Engineer: The target is a DUF1493 family protein from Flavobacterium, and the binder is an antibody Fv.

Target sequence: MPLSLGLRDEENERINNQLKKLISLVFVPDGWSDTTADEDLSQIGLSLGKLKGITPDELNNHLKDTGLDWANIELFADFMAELSQKQEFENLKPKAVSLYSFIQMGSKMFSFDITSKIARLKQ

Starting design: VH: QITLKESGPTLVKPTQTLTLTCSFSGFSLTTPRIGVGWIRQPPGKALEWLALIDSNDDKYHTTSLKTRLTISKDTSKNQVVLTMTNMDPVDTATYYCAREKLIISLLQWIMGIWGQGTTVTVSS VL: ELVLTQPPSVSAAPGQKVTISCSGSSSKVERLAISWYQQLPGTAPKLLIYDNDQRLSGIPDRFSGSKSGTSATLGITGLQTGDEADYYCGTWDRSVKETVFGGGTELTVL

Modelled complex:
Amino acid sequence: MPLSLGLRDEENERINNQLKKLISLVFVPDGWSDTTADEDLSQIGLSLGKLKGITPDELNNHLKDTGLDWANIELFADFMAELSQKQEFENLKPKAVSLYSFIQMGSKMFSFDITSKIARLKQ
Amino acid sequence: QITLKESGPTLVKPTQTLTLTCSFSGFSLTTPRIGVGWIRQPPGKALEWLALIDSNDDKYHTTSLKTRLTISKDTSKNQVVLTMTNMDPVDTATYYCAREKLIISLLQWIMGIWGQGTTVTVSS
Amino acid sequence: ELVLTQPPSVSAAPGQKVTISCSGSSSKVERLAISWYQQLPGTAPKLLIYDNDQRLSGIPDRFSGSKSGTSATLGITGLQTGDEADYYCGTWDRSVKETVFGGGTELTVL
């Protein structure tokens, strides 16, 4: 079931582009900036500081209430998974795992990719 | 600064076993989702990926050569060793090691940093 | 077995644009991300682009990547003589758990 029924296609596409940019910045360390990341995260009511303090359930509910579609929620989980590889953000790992699980339960669809991402993240 | 350097014999006779060592610095194989892979390139020909060992000690080998390849690591020495049996003149190539990283969002290994390579000639 | 096919060579004058194709032999390439490597003469390969279109830090934006279906493309604009190199596409084929490279493309800047 799509979670994003409350958002217009234009807003989902904008958020999609923003999330792809965030993921790109994590992969390219020289391009990473807390200020740039916070600016992009503010578009969905978040910040790096909030991510460090938020519980998994609070994060899942926030993204659901914001109206992101499942593709965008997976991109956000991907962002958190990659960011959690930095020592400063290690506590995001269980939150990323929770969010991946949230996607599978909420969409009611099995995904080999999501299952594999969870397994690799837990290593 | 991450660096990798290949070492081993530059000349090997047919049927002999080649042993190559990749010595690296600036990263550790204790870090999850990091690995060291081996790639070769015969003179004037394309790159051919050979093998990968990751921090979890999972090992992967190109299908066509898997019976000839062994890969191992010594995490404390920051070394990865590739062994290739039954060498033949067609195995003459430059051999590279590279740091590989698993990008979780892609579920793919990418080779971001390469050694300078070592040339191995197999001649009777 | 997945094969990535590239043209053997391409050429263009300084300042022009060139594209290098990378065609997958299997529909599985639709789900696999393509990387691009540059190998300058006498040197080791260097990763330029991963995930089809993501440039590594320090790679000029005149290098671009795209993918449509089973085919990927590396584009280079504003060609410079320093761009003369062999270019390889590659991907991790997770079904057989190995990296596959294309055959390589020699770029000549005339």

What is the site like?

Analyst: It is a mostly helical surface that mixes charged and hydrophobic side chains. All structures and binding outcomes here are computed predictions, not measurements. The model cannot place the starting antibody on the target with confidence. Residues are numbered sequentially along each chain, not by an antibody scheme.

Engineer: What does heavy-chain Leu102 to Tyr do, in CDR-H3?

Analyst: Predicted binding is about the same, so the starting design stays. Neither version settles into a reliable pose, which leaves no contacts to compare.

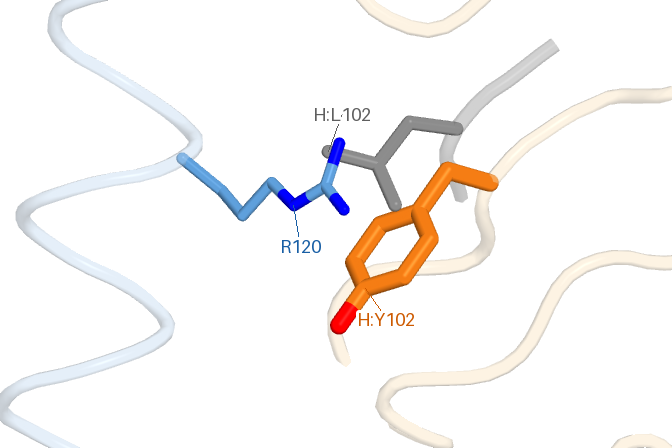
Heavy-chain Leu102 to Tyr, with the old side chain in gray, the new one in orange and target Arg120 in blue. In every panel, a dashed line is a polar contact in that particular model; only those that persist from model to model count as bonds in the text.

Engineer: And heavy-chain Leu102 to Phe?

Analyst: That is predicted to improve binding, and it becomes the best design so far. The antibody now takes a defined position, with the ring against target Arg120. Aromatic rings often pair well with arginine. Tyrosine has a ring too, so its hydroxyl may be unwelcome here.

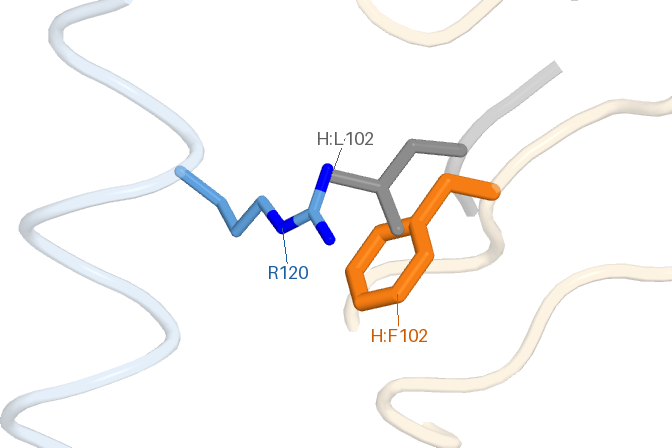
Heavy-chain Leu102 to Phe, shown with target Arg120.

Engineer: In the same loop, what about heavy-chain Ser105 to Thr?

Analyst: The modelled interface deteriorates sharply, and the substitution is dropped. Serine rests against target Asp78, whereas threonine leaves the antibody without a dependable pose. Branching so near the backbone may crowd the contact or disturb the loop.

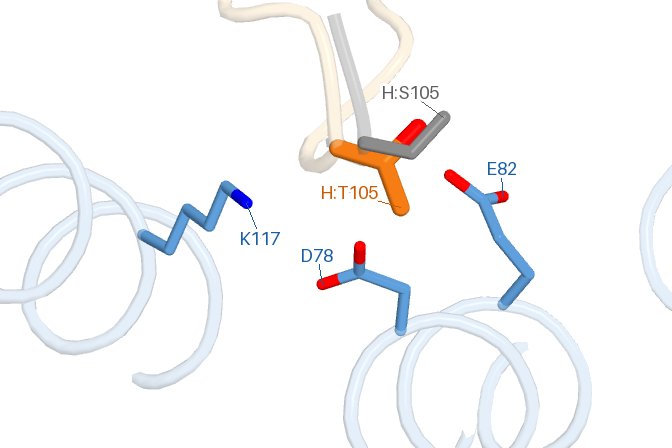
Heavy-chain Ser105 to Thr, with target Asp78, Glu82 and Lys117.

Engineer: How does heavy-chain Ser105 to Arg fare?

Analyst: It is computed to be highly favorable and is carried forward. Arginine keeps the contact with target Asp78 and also reaches Ile23 and Leu75. Its long hydrocarbon stem plausibly suits those hydrophobic residues, although its positive charge lies near that of target Lys20. Light-chain Tyr50 and Gln54 also gain hydrogen bonds to target Ser24, so the benefit may extend beyond the loop.

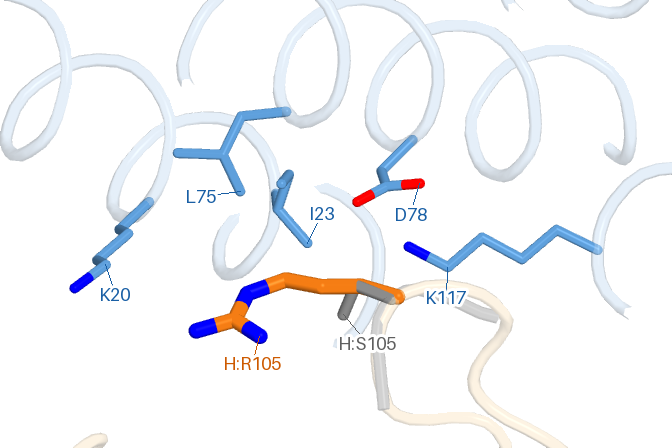
Heavy-chain Ser105 to Arg, with target Lys20, Ile23, Leu75 and Asp78.

Engineer: What happens with heavy-chain Phe102 to Ile?

Analyst: This candidate is far less likely to bind, by the model, so Phe102 stays. Both residues touch target Arg120, but a branched aliphatic group probably cannot replace a flat ring there. Heavy-chain Arg33 gains a hydrogen bond to target Gln85 as the backbone of heavy-chain Pro32 loses one, and light-chain Tyr50 loses its bond to target Ser24.

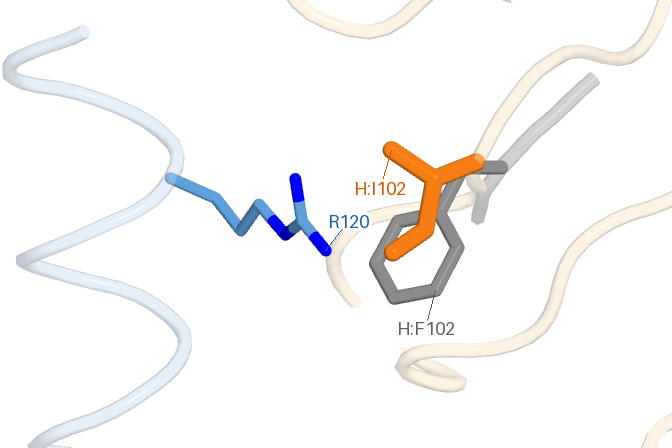
Heavy-chain Phe102 to Ile, shown with target Arg120.

Engineer: Over in CDR-L2, what about light-chain Ser57 to Asp?

Analyst: It is predicted to impair binding and is not kept. Serine lies against target Val28, while aspartate only grazes it, and the hydrogen bond from light-chain Tyr50 to target Ser24 disappears. A carboxylate prefers to stay in water, which may make it a poor neighbor for valine.

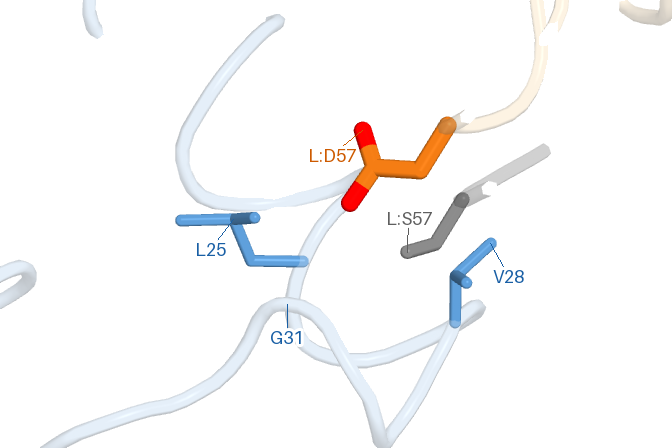
Light-chain Ser57 to Asp, with target Leu25, Val28 and Gly31.

Engineer: And heavy-chain Tyr60 to Phe, in CDR-H2?

Analyst: Modelled binding is essentially unchanged, so the best design so far keeps its tyrosine. That residue only brushes target Arg120, and phenylalanine makes no consistent contact. The hydroxyl seems to matter little at this edge of the interface.

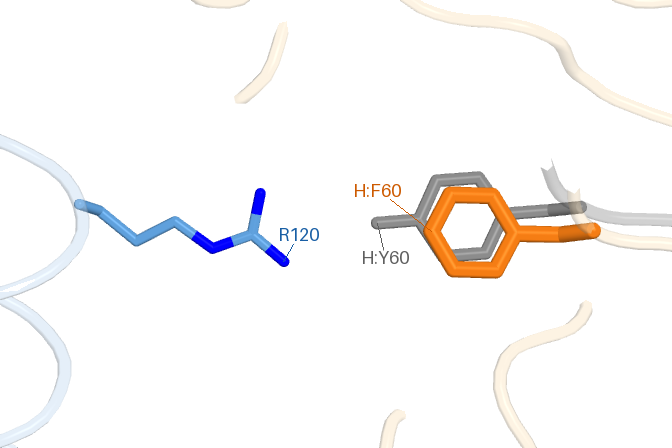
Heavy-chain Tyr60 to Phe, shown with target Arg120.

Engineer: Back in CDR-H3, what does heavy-chain Lys101 to His do?

Analyst: The modelled interface improves, and the substitution is kept. Lysine sits against target Phe27. Histidine preserves that contact and adds hydrogen bonds to target Glu82 and Gln85. Its compact ring can both donate and accept hydrogen bonds, and may present its nitrogens better than lysine's flexible tip does.

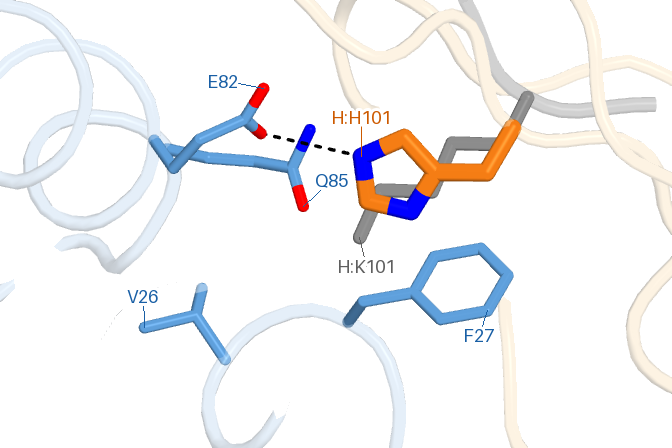
Heavy-chain Lys101 to His, with target Phe27, Glu82 and Gln85.

Engineer: How about heavy-chain Ile104 to Leu, in the same loop?

Analyst: That is computed to be unfavorable, so isoleucine remains. It nestles among target Ala81, Glu82, Lys117 and Arg120, with a backbone hydrogen bond to Glu82. Leucine retains the bond but packs only against Lys117 and Arg120. Since the two side chains are the same size, the position of the branch probably decides the fit.

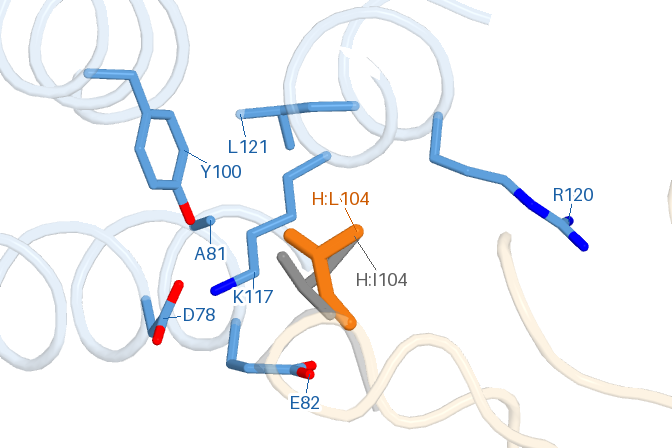
Heavy-chain Ile104 to Leu, with target Ala81, Glu82, Lys117 and Arg120.

Engineer: Further along CDR-H3, what comes of heavy-chain Leu107 to His?

Analyst: It is predicted to impair binding severely and is discarded. Leucine lies across target Asp113, Ser116 and Lys117, but with histidine the antibody's placement becomes uncertain. Although those neighbors are polar, leucine probably covers their carbon portions, a job less suited to a polar ring.

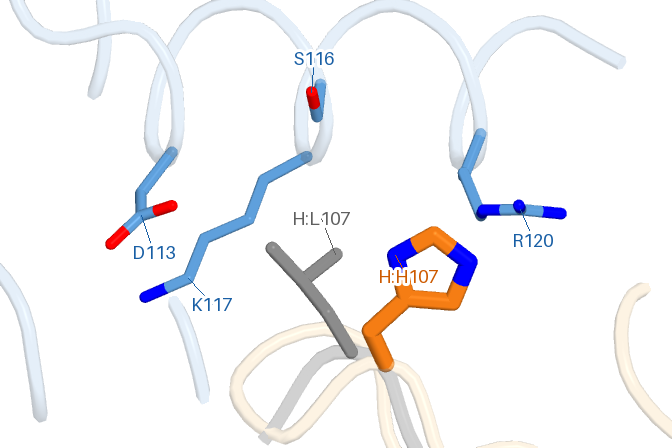
Heavy-chain Leu107 to His, with target Asp113, Ser116 and Lys117.

Engineer: What about heavy-chain Phe102 to Lys?

Analyst: By the model, this candidate is much less likely to bind, and Phe102 is retained. Where the ring meets target Arg120 in a defined complex, lysine yields no trustworthy pose. Losing the aromatic surface and bringing a positive charge toward arginine could both contribute.

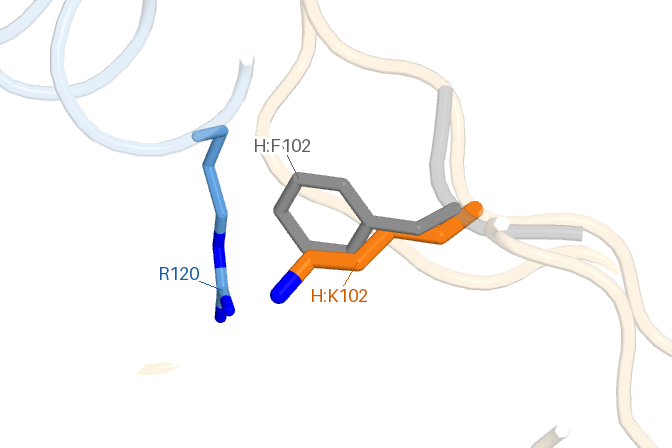
Heavy-chain Phe102 to Lys, shown with target Arg120.

Engineer: And heavy-chain Ile104 to Trp?

Analyst: The modelled interface deteriorates greatly, so Ile104 stays. Tryptophan keeps isoleucine's contacts, reaches target Asp78 and Leu121, and hydrogen bonds to target Tyr100. Heavy-chain Arg33 also gains a salt bridge with target Glu82. But its heavy-chain neighbors suffer: His101 loses its bond to target Gln85, Phe102 leaves target Arg120, and Leu107 leaves target Ser116. The bulky ring seems to win its own contacts by displacing the rest of the loop.

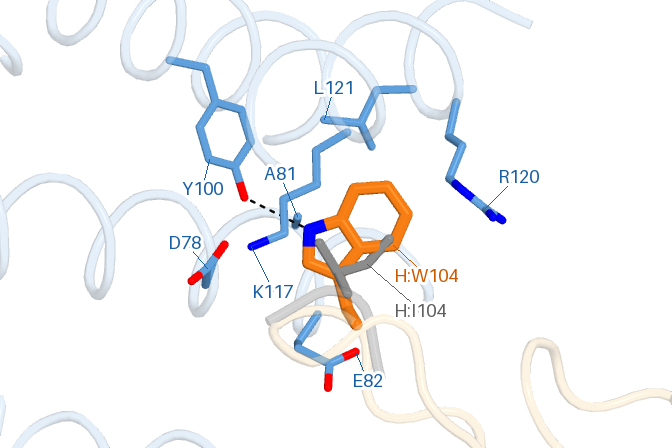
Heavy-chain Ile104 to Trp, with target Asp78, Glu82, Tyr100, Arg120 and Leu121.

Engineer: Next door, what does heavy-chain Ile103 to Leu do?

Analyst: It is predicted to improve binding and joins the best design so far. Isoleucine touches target Phe27, while leucine touches both Phe27 and Glu82. Moving the branch away from the backbone apparently lets it span the two. The same swap is computed to be unfavorable at position 104, so the preferred shape depends on the exact surroundings.

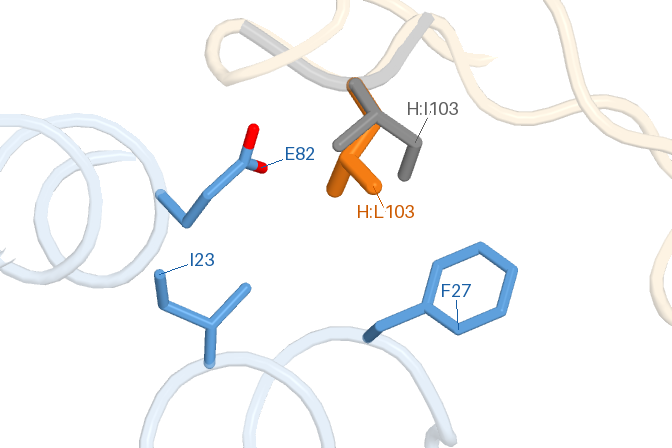
Heavy-chain Ile103 to Leu, with target Ile23, Phe27 and Glu82.

Engineer: How does heavy-chain Arg105 to Tyr turn out?

Analyst: It is computed to be unfavorable, and arginine stays. Tyrosine still meets target Leu75 and Asp78, touches Ile23, and removes the like charge near Lys20. However, arginine's backbone hydrogen bond to target Lys117 is gone. Heavy-chain Ile104 trades its packing against target Glu82 and Arg120 for Leu121, and heavy-chain Thr31 parts from target Gln85. A rigid ring may shift the loop where flexible arginine adapts.

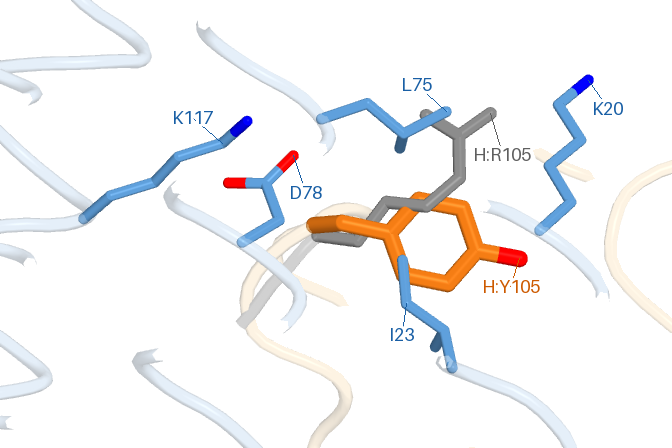
Heavy-chain Arg105 to Tyr, with target Lys20, Ile23, Leu75, Asp78 and Lys117.

Engineer: Which design is best overall?

Analyst: The one combining heavy-chain Lys101 to His, Leu102 to Phe, Ile103 to Leu and Ser105 to Arg, all in CDR-H3. By the model it is far more likely to bind than the start, and its interface is predicted with confidence.

Final design: VH: QITLKESGPTLVKPTQTLTLTCSFSGFSLTTPRIGVGWIRQPPGKALEWLALIDSNDDKYHTTSLKTRLTISKDTSKNQVVLTMTNMDPVDTATYYCAREHFLIRLLQWIMGIWGQGTTVTVSS VL: ELVLTQPPSVSAAPGQKVTISCSGSSSKVERLAISWYQQLPGTAPKLLIYDNDQRLSGIPDRFSGSKSGTSATLGITGLQTGDEADYYCGTWDRSVKETVFGGGTELTVL

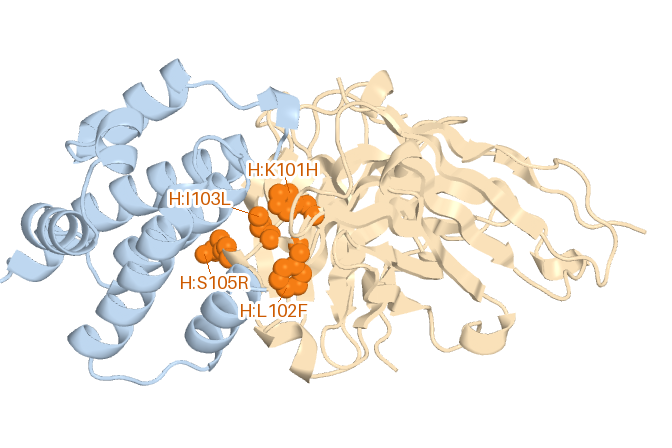
The whole final complex, with the target in pale blue, the binder in pale orange and side chains that differ from the start as orange spheres.

Engineer: So what does this target want from a binder?

Analyst: The predictions favor a closely fitted, largely hydrophobic CDR-H3. On the heavy chain, that means histidine at 101 to touch target Phe27 and hydrogen bond to Glu82, a plain aromatic ring at 102 against target Arg120, and leucine at 103 spanning target Phe27 and Glu82. They favor isoleucine at 104 between target Ala81 and Lys117, a long, flexible arginine at 105 by target Leu75 and Asp78, and leucine at 107 across target Asp113, Ser116 and Lys117. In support, light-chain Leu47 and Tyr50 help cover target Phe27, Tyr50 hydrogen bonds to target Ser24, and light-chain Arg31 forms a salt bridge with target Asp113.

They disfavor isoleucine or lysine at heavy-chain 102, leucine or tryptophan at 104, threonine or tyrosine at 105, histidine at 107, and aspartate at light-chain 57. Above all, they favor side chains that add contacts while leaving their neighbors in place.